Q: What is the target, and where is its site?

A: It is the bacterial regulatory protein RecX, possibly just one domain of it. The site combines acidic helix surfaces with a loop carrying a tryptophan between two glycines.

Q: The target sequence is: MSKAKLKKYLQTLSKEQVIEVMLELYDARKEAKDYLEFYLTPDSNAELEKCKKAIRQEFFSTRGFSEKPSFAKCRKVISDFQKLKTEPTYVADLMLFYIEQGCEYTVTFGDMWEQYYITLENNFDKAMKFIFMHGLLAQYYERIEKLLDNASNCGWGFYDMLSEIYHQYR

The starting binder, an 80-residue helical miniprotein, is: DEERRRQERREQRKAQIRLLRRLYARARGNPEARAVIRENFELIRRNARAAVAGGSDEALRRYSRSINALRAQVEAILAQ

This is the structural model for those sequences.
């Protein structure tokens, strides 16, 4: 199935039939609902705050006693937000927010496991690459420096690795 | 060229940090050994920053010697 085949099929439908397909898709898939609601009423800041809340709840659940945040869930939140084609500053903000929550979590609850730090380091590299490629380093300089300072008390070479990653792009 | 050499030094330093991470992991369950690693991290970080800033092979060798000395110290503690 391709976009071209879908387009050809949709062109055989009446306007009312296409509307019904769109409404059915809206009801059937949360991602489609979220995309279409953003399309109709774009508010990048409101959507960013919703994404930040979702990520924070993975690290600082108000209901749960889970000791493990879902990194996969957090990455999906960021990926879905990027698909909305918002301005790069909002995406960079969300990417950094994710790493900041991970730092706060290990500072708050103590020593984690090796893969915890490796995962955050890899995602920090992705965030730094994105920020660099969009010319946003100057805008986020102080925030990144504060992030590194907050990570300085962690074991596992976490601060050291984040610092080396950051200096690769500076 | 200078850019490539700078990138090579960064990759070498990341590899050294990974070795420190593995040393920290090997010290699991030994608070004395982990304390030694933590207390020496700042000196190691300072040497590492100087090596990157100066682009000096001597600073990189000093960093490597510091890591090897720390590893020997930690291994001696773990052998007790």
């Amino acid at each position: 199935m391709s976009k071209a085949k879908l387009k050809k099929y949709l062109q055989t439908l009446s306007k009312e039939q296409v509307i019904e397909v769109m409404l059915e898709l809206y009801d059937a898939r949360k991602e489609a609902k979220d995309y279409l609601e953003f399309y109709l009423t774009p508010d990048s800041n409101a959507e960013l705050e919703k994404c930040k809340k979702a990520i924070r709840q993975e690290f600082f659940s108000t209901r749960g006693f889970s000791e493990k945040p879902s990194f996969a869930k957090c990455r999906k939140v960021i990926s879905d937000f990027q698909k909305l084609k918002t301005e790069p500053t909002y995406v960079a903000d969300l990417m950094l927010f994710y790493i900041e929550q991970g730092c706060e979590y290990t500072v708050t609850f103590g020593d984690m496991w090796e893969q915890y730090y490796i995962t955050l380091e890899n995602n920090f590299d992705k965030a730094m690459k994105f920020i660099f490629m969009h010319g946003l380093l100057a805008q986020y300089y102080e925030r990144i420096e504060k992030l590194l300072d907050n990570a300085s008390n962690c074991g596992w070479g976490f601060y050291d690795m984040l610092s080396e990653i950051y200096h690769q792009y500076r | 060229d200078e850019e490539r050499r700078r990138q090579e030094r960064r990759e070498q330093r990341k590899a050294q940090i990974r070795l420190l991470r593995r040393l920290y992991a090997r010290a699991r369950g030994n608070p004395e050994a982990r304390a030694v690693i933590r207390e020496n991290f700042e000196l190691i970080r300072r040497n590492a920053r100087a090596a990157v800033a100066g682009g000096s092979d001597e600073a990189l060798r000093r960093y490597s010697r510091s890591i090897n000395a720390l590893r020997a110290q930690v291994e001696a503690i773990l052998a007790q």

How should I read the outcomes?

A: All structures and binding effects here are model predictions, so experiments might show something different. Each candidate is compared with the template, the best design so far, which is initially the starting binder.

Q: What do R to M at position 21 and R to E at position 49 do?

A: Predicted binding is reduced. R21, in the binder's first helix, forms a salt bridge with target E121 and a hydrogen bond to the W156 backbone, which methionine's side chain cannot do. Binder R49 only grazes target Y159. The candidate has no reliable placement, and neither mutation is kept.

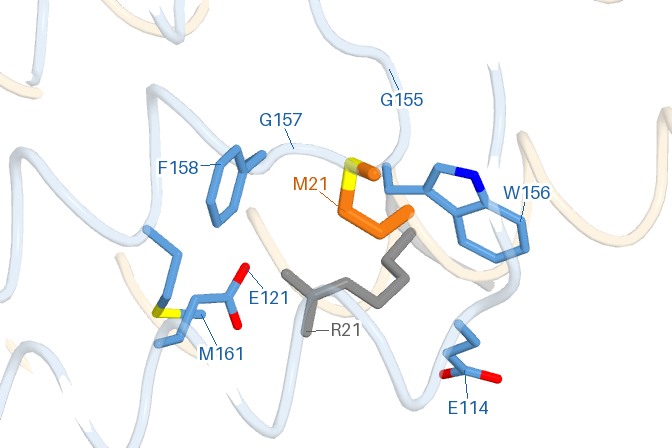
R to M at position 21, overlaid on the template's pose near E114, E121 and W156, with the old side chain gray, the new orange and target residues blue. The close-ups each come from a single predicted structure, whose polar contacts are dashed; only those that persist from model to model count as bonds in the text.

Q: And A to E at position 25, with R to E at position 34?

A: Computed binding goes down. Binder A25 rests against target W156, while R34, in the second helix, pairs with target D111. The new pose is uncertain, but added negative charge plausibly suits this acidic patch poorly.

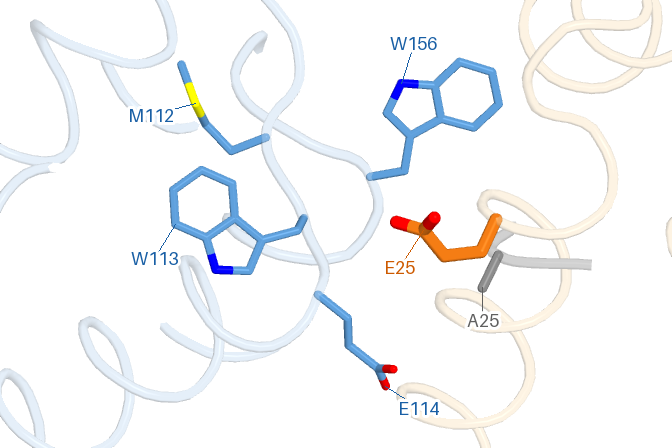
A to E at position 25, beside target E114 and W156.

Q: What about R to Q at position 21 and R to K at position 45?

A: Predicted binding is much stronger, and this becomes the template. Q21 hydrogen-bonds to target E121 and the G157 backbone, while binder R18 gains a salt bridge to E121. K45, in the second helix, keeps the bridge to target D160 but loses contact with Y159.

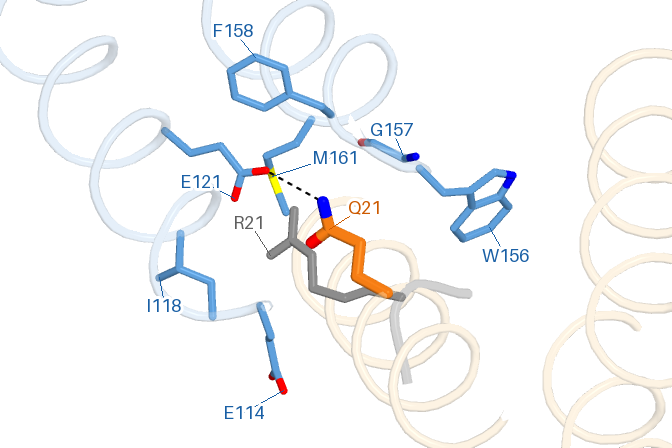
R to Q at position 21, near target E121, W156 and G157.

Q: How does K to R at position 45 fare?

A: Predicted binding is improved, so arginine is carried forward. It still pairs with target D160 and regains Y159, perhaps through its longer reach. Binder R28 also gains a bridge to target D111. This template differs from the start only by Q21, which credits glutamine with the gain so far.

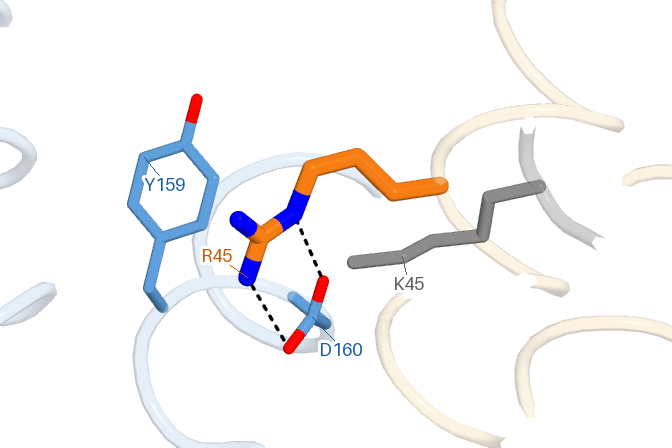
K to R at position 45, beside target Y159 and D160.

Q: What follows from R to I at position 13, I to W at position 17 and F to L at position 41?

A: Computed binding falls sharply, with no dependable pose. Binder R13 can no longer pair with target E164, and tryptophan may be too bulky where I17 meets target D160 and M161. Binder F41 normally touches target W156 and G157. The three effects cannot be separated.

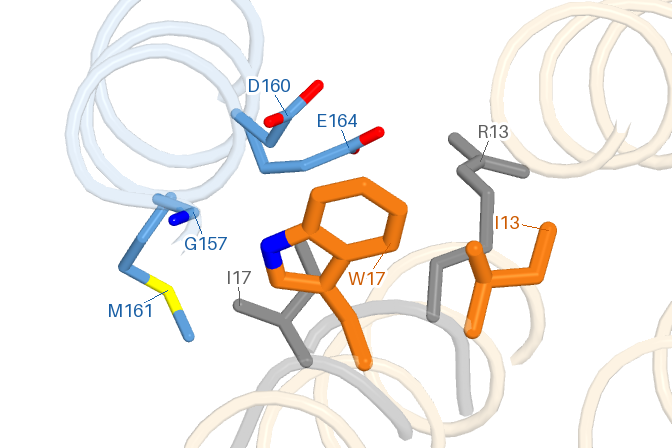
I to W at position 17 and R to I at position 13, overlaid near target D160, M161 and E164.

Q: And V to L at position 52, with S to I at position 64?

A: Predicted binding is far weaker, and the placement is uncertain. Neither residue, in the binder's second and third helices, consistently touches the target, so contacts do not explain this.

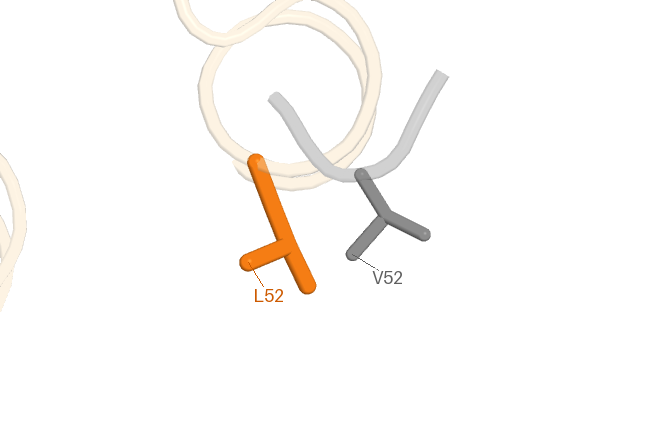
V to L at position 52, overlaid on the template's pose, with no target residue close enough to draw.

Q: What about Y to H at position 24 and A to G at position 25?

A: Predicted binding is greatly reduced. Both original residues lie against target W156. No trustworthy pose emerges, but smaller side chains may cover the tryptophan less well, and glycine can loosen a helix.

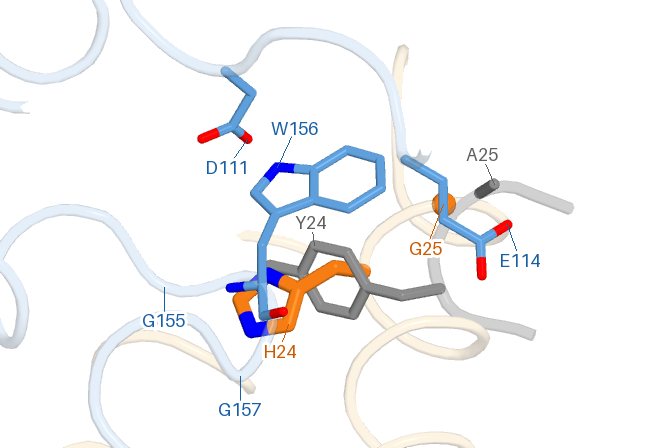
Y to H at position 24 and A to G at position 25, near target G155 and W156.

Q: How about E to M at position 11, K to R at position 14 and Y to R at position 24?

A: Computed binding drops steeply, leaving the pose unresolved. In the template, E11 only brushes target Q168, while K14 hydrogen-bonds to it and lies along M161 and E164. Disturbing K14 or removing the Y24 ring from target W156 could be responsible.

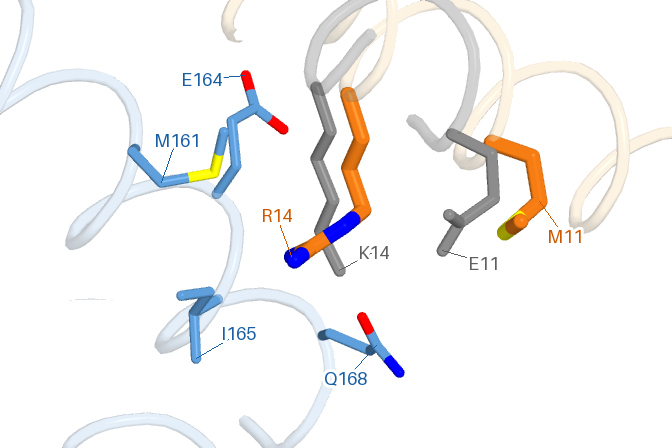
K to R at position 14 and E to M at position 11, overlaid near target M161, E164 and Q168.

Q: What do Q to R at position 21, F to L at position 41 and A to S at position 51 do?

A: Predicted binding is stronger, and all three enter the template. R21 turns the hydrogen bond with target E121 into a salt bridge and adds contact with E114 and I118. L41 gives up phenylalanine's target contacts, and S51 makes no steady ones. Binder R45 gains a hydrogen bond to the target S152 backbone, while R10 loses its bridge to E164. No single mutation earns the credit, especially since glutamine did better than arginine earlier.

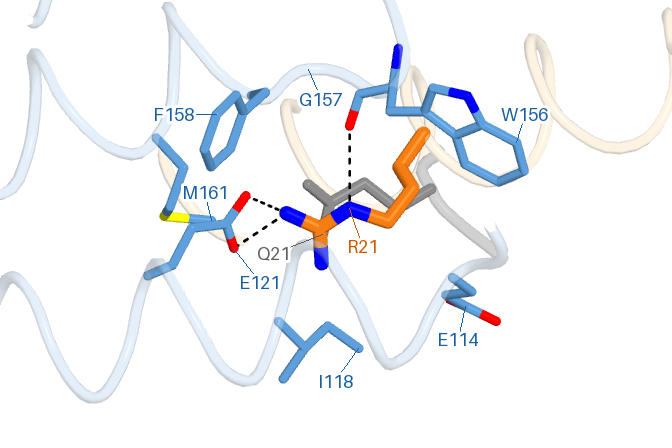
Q to R at position 21, among target E114, I118, E121 and W156.

Q: And Y to L at position 24, with N to H at position 40?

A: Computed binding goes down a long way. L24 still touches target W156 but loses G155, and binder R28 loses its bridge to D111. Position 40 makes no lasting target contact with either side chain.

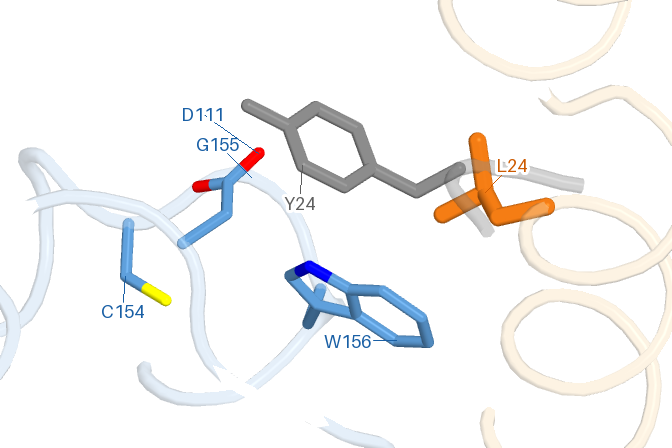
Y to L at position 24, near target D111, G155 and W156.

Q: What comes of R to K at position 10, R to Y at position 13 and L to E at position 20?

A: Predicted binding is much weaker. K10 keeps contact with target Q168, but Y13 hardly reaches E164, and that salt bridge disappears. E20 loses leucine's faint contacts and brings negative charge near target D160. Either of these last two mutations could contribute.

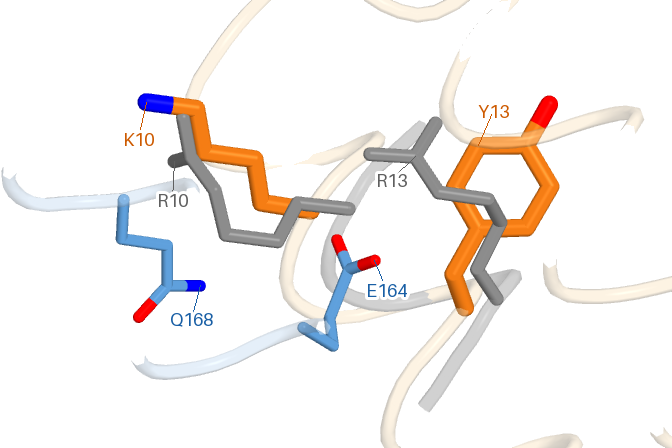
R to K at position 10 and R to Y at position 13, beside target E164 and Q168.

Q: What about Y to Q at position 24 and A to R at position 69?

A: Predicted binding is reduced. Q24 hydrogen-bonds to the backbone of target W156 and G157, which may partly offset losing the ring's fit against W156. Binder R34 loses its bridge to D111, and R28 its hydrogen bond to M112. Position 69, in the third helix, stays off the interface.

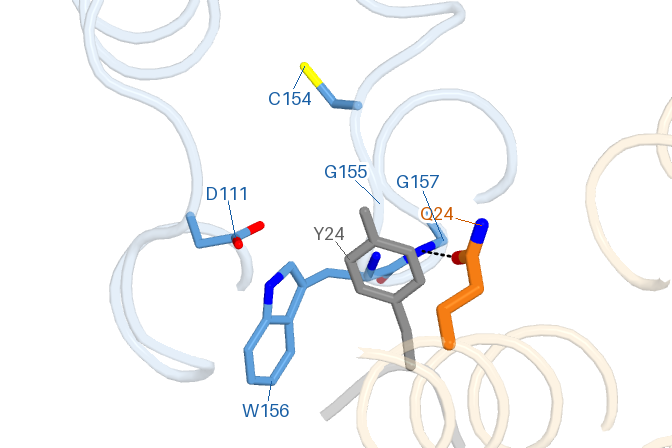
Y to Q at position 24, near target G155, W156 and G157.

Q: How does V to I at position 52 fare?

A: Predicted binding is essentially unchanged, so the template stays. Valine skims target E164, whereas isoleucine touches H167, apparently to little effect.

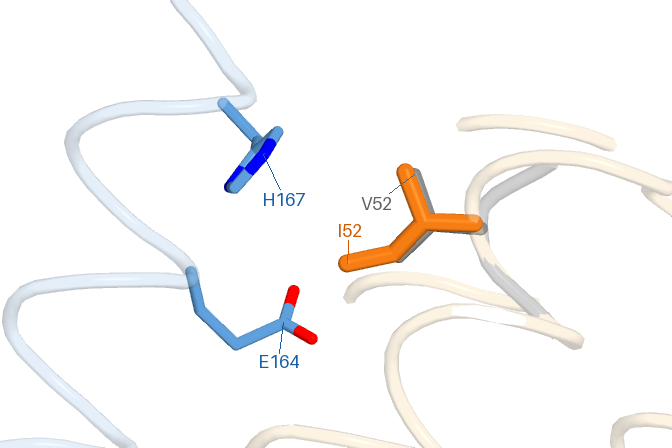
V to I at position 52, near target E164 and H167.

Q: And R to K at position 13, with R to V at position 21?

A: Computed binding goes down heavily, with no credible pose. Lysine keeps the charge facing target E164, but valine cannot make R21's polar contacts with E121 and W156. That makes valine the likelier cause, though this is an inference.

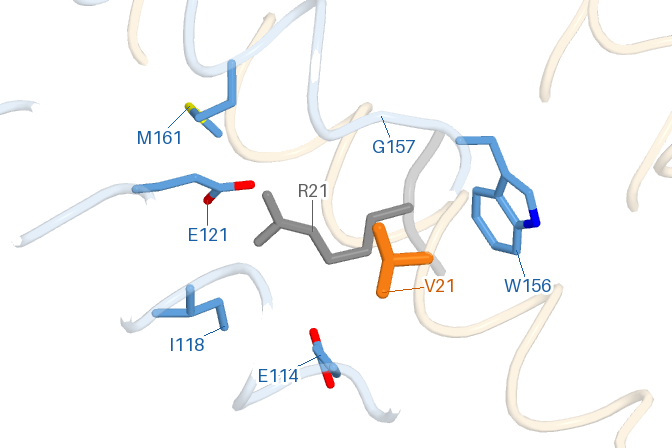
R to V at position 21, near target E114, E121 and W156.

Q: What does R to I at position 45 do?

A: Predicted binding is greatly reduced, and the placement becomes unreliable. Isoleucine can neither pair with target D160 nor hydrogen-bond to the S152 backbone. Together with the lysine result, this suggests a need for a long, positive side chain.

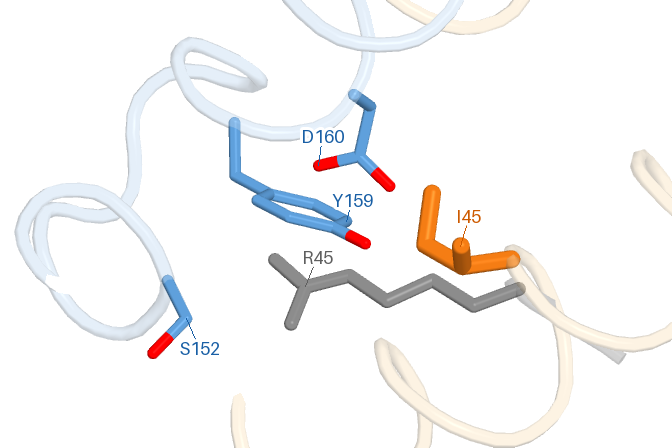
R to I at position 45, overlaid near target S152, Y159 and D160.

Q: What about R to Y at position 13, R to E at position 21 and R to E at position 28?

A: Computed binding falls a great deal, without a settled pose. These arginines pair with target E164, E121 and D111 respectively, R28 reaching from a binder loop. All three bridges become impossible, and the glutamates probably add repulsion.

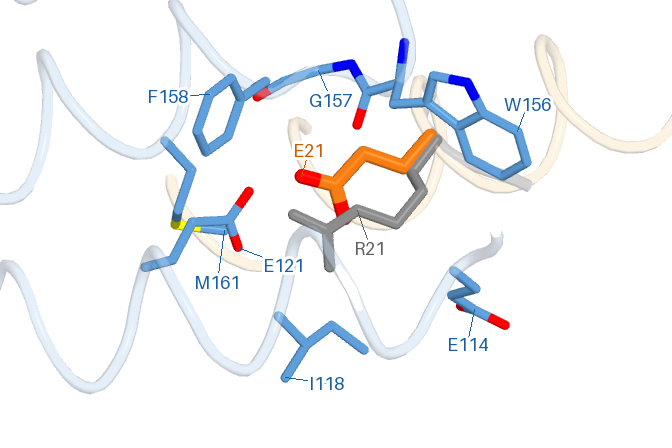
R to E at position 21, overlaid near target E114, E121 and W156.

Q: And Y to L at position 24 alone?

A: Predicted binding is far weaker, so leucine suffices for a large loss without H40. It keeps target W156 but loses G155, and binder R28 loses its bonds to D111 and M112. Tyrosine's broad ring may help seat this whole region.

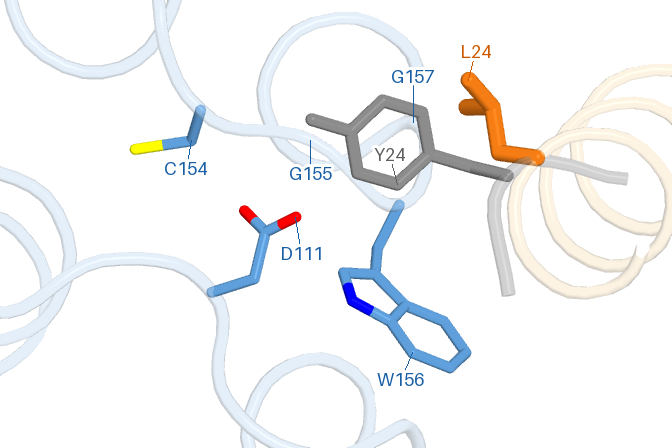
Y to L at position 24, beside target D111, G155 and W156.

Q: Which design is best overall?

A: It is the template carrying L41 and S51: DEERRRQERREQRKAQIRLLRRLYARARGNPEARAVIRENLELIRRNARASVAGGSDEALRRYSRSINALRAQVEAILAQ

Its predicted binding is much stronger than the start's, and its modelled interface is confident. Positions 21 and 45 are arginine again, so only those two mutations remain. Neither steadily touches the target, so their benefit is presumably indirect.

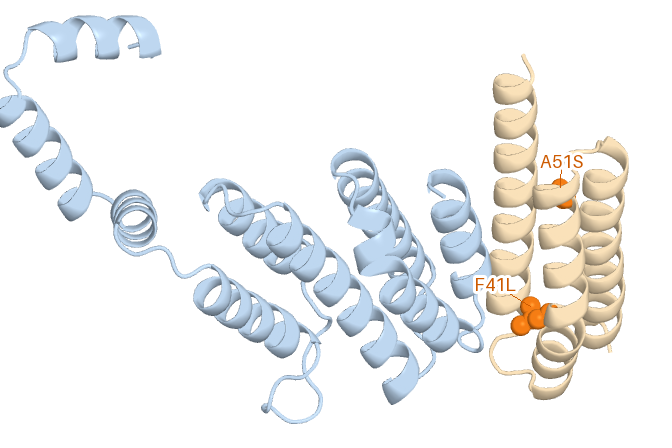
The final complex, with the target pale blue, the binder pale orange and side chains differing from the start as orange spheres.

Q: What does this target want from a binder?

A: The predictions favor positive side chains facing its acids: R45 at D160, R13 at E164, and R28 and R34 at D111. Position 21 suits a hydrogen-bond donor that reaches E121, either arginine or glutamine. Y24 and small A25 cover target W156, while I17 and K14 lie along M161.

Single mutations most clearly support arginine at 45 and tyrosine at 24, with the other preferences resting largely on contacts and combined mutations. The predictions disfavor acids facing this site, nonpolar replacements at 21 or 45, and replacing the tyrosine at 24.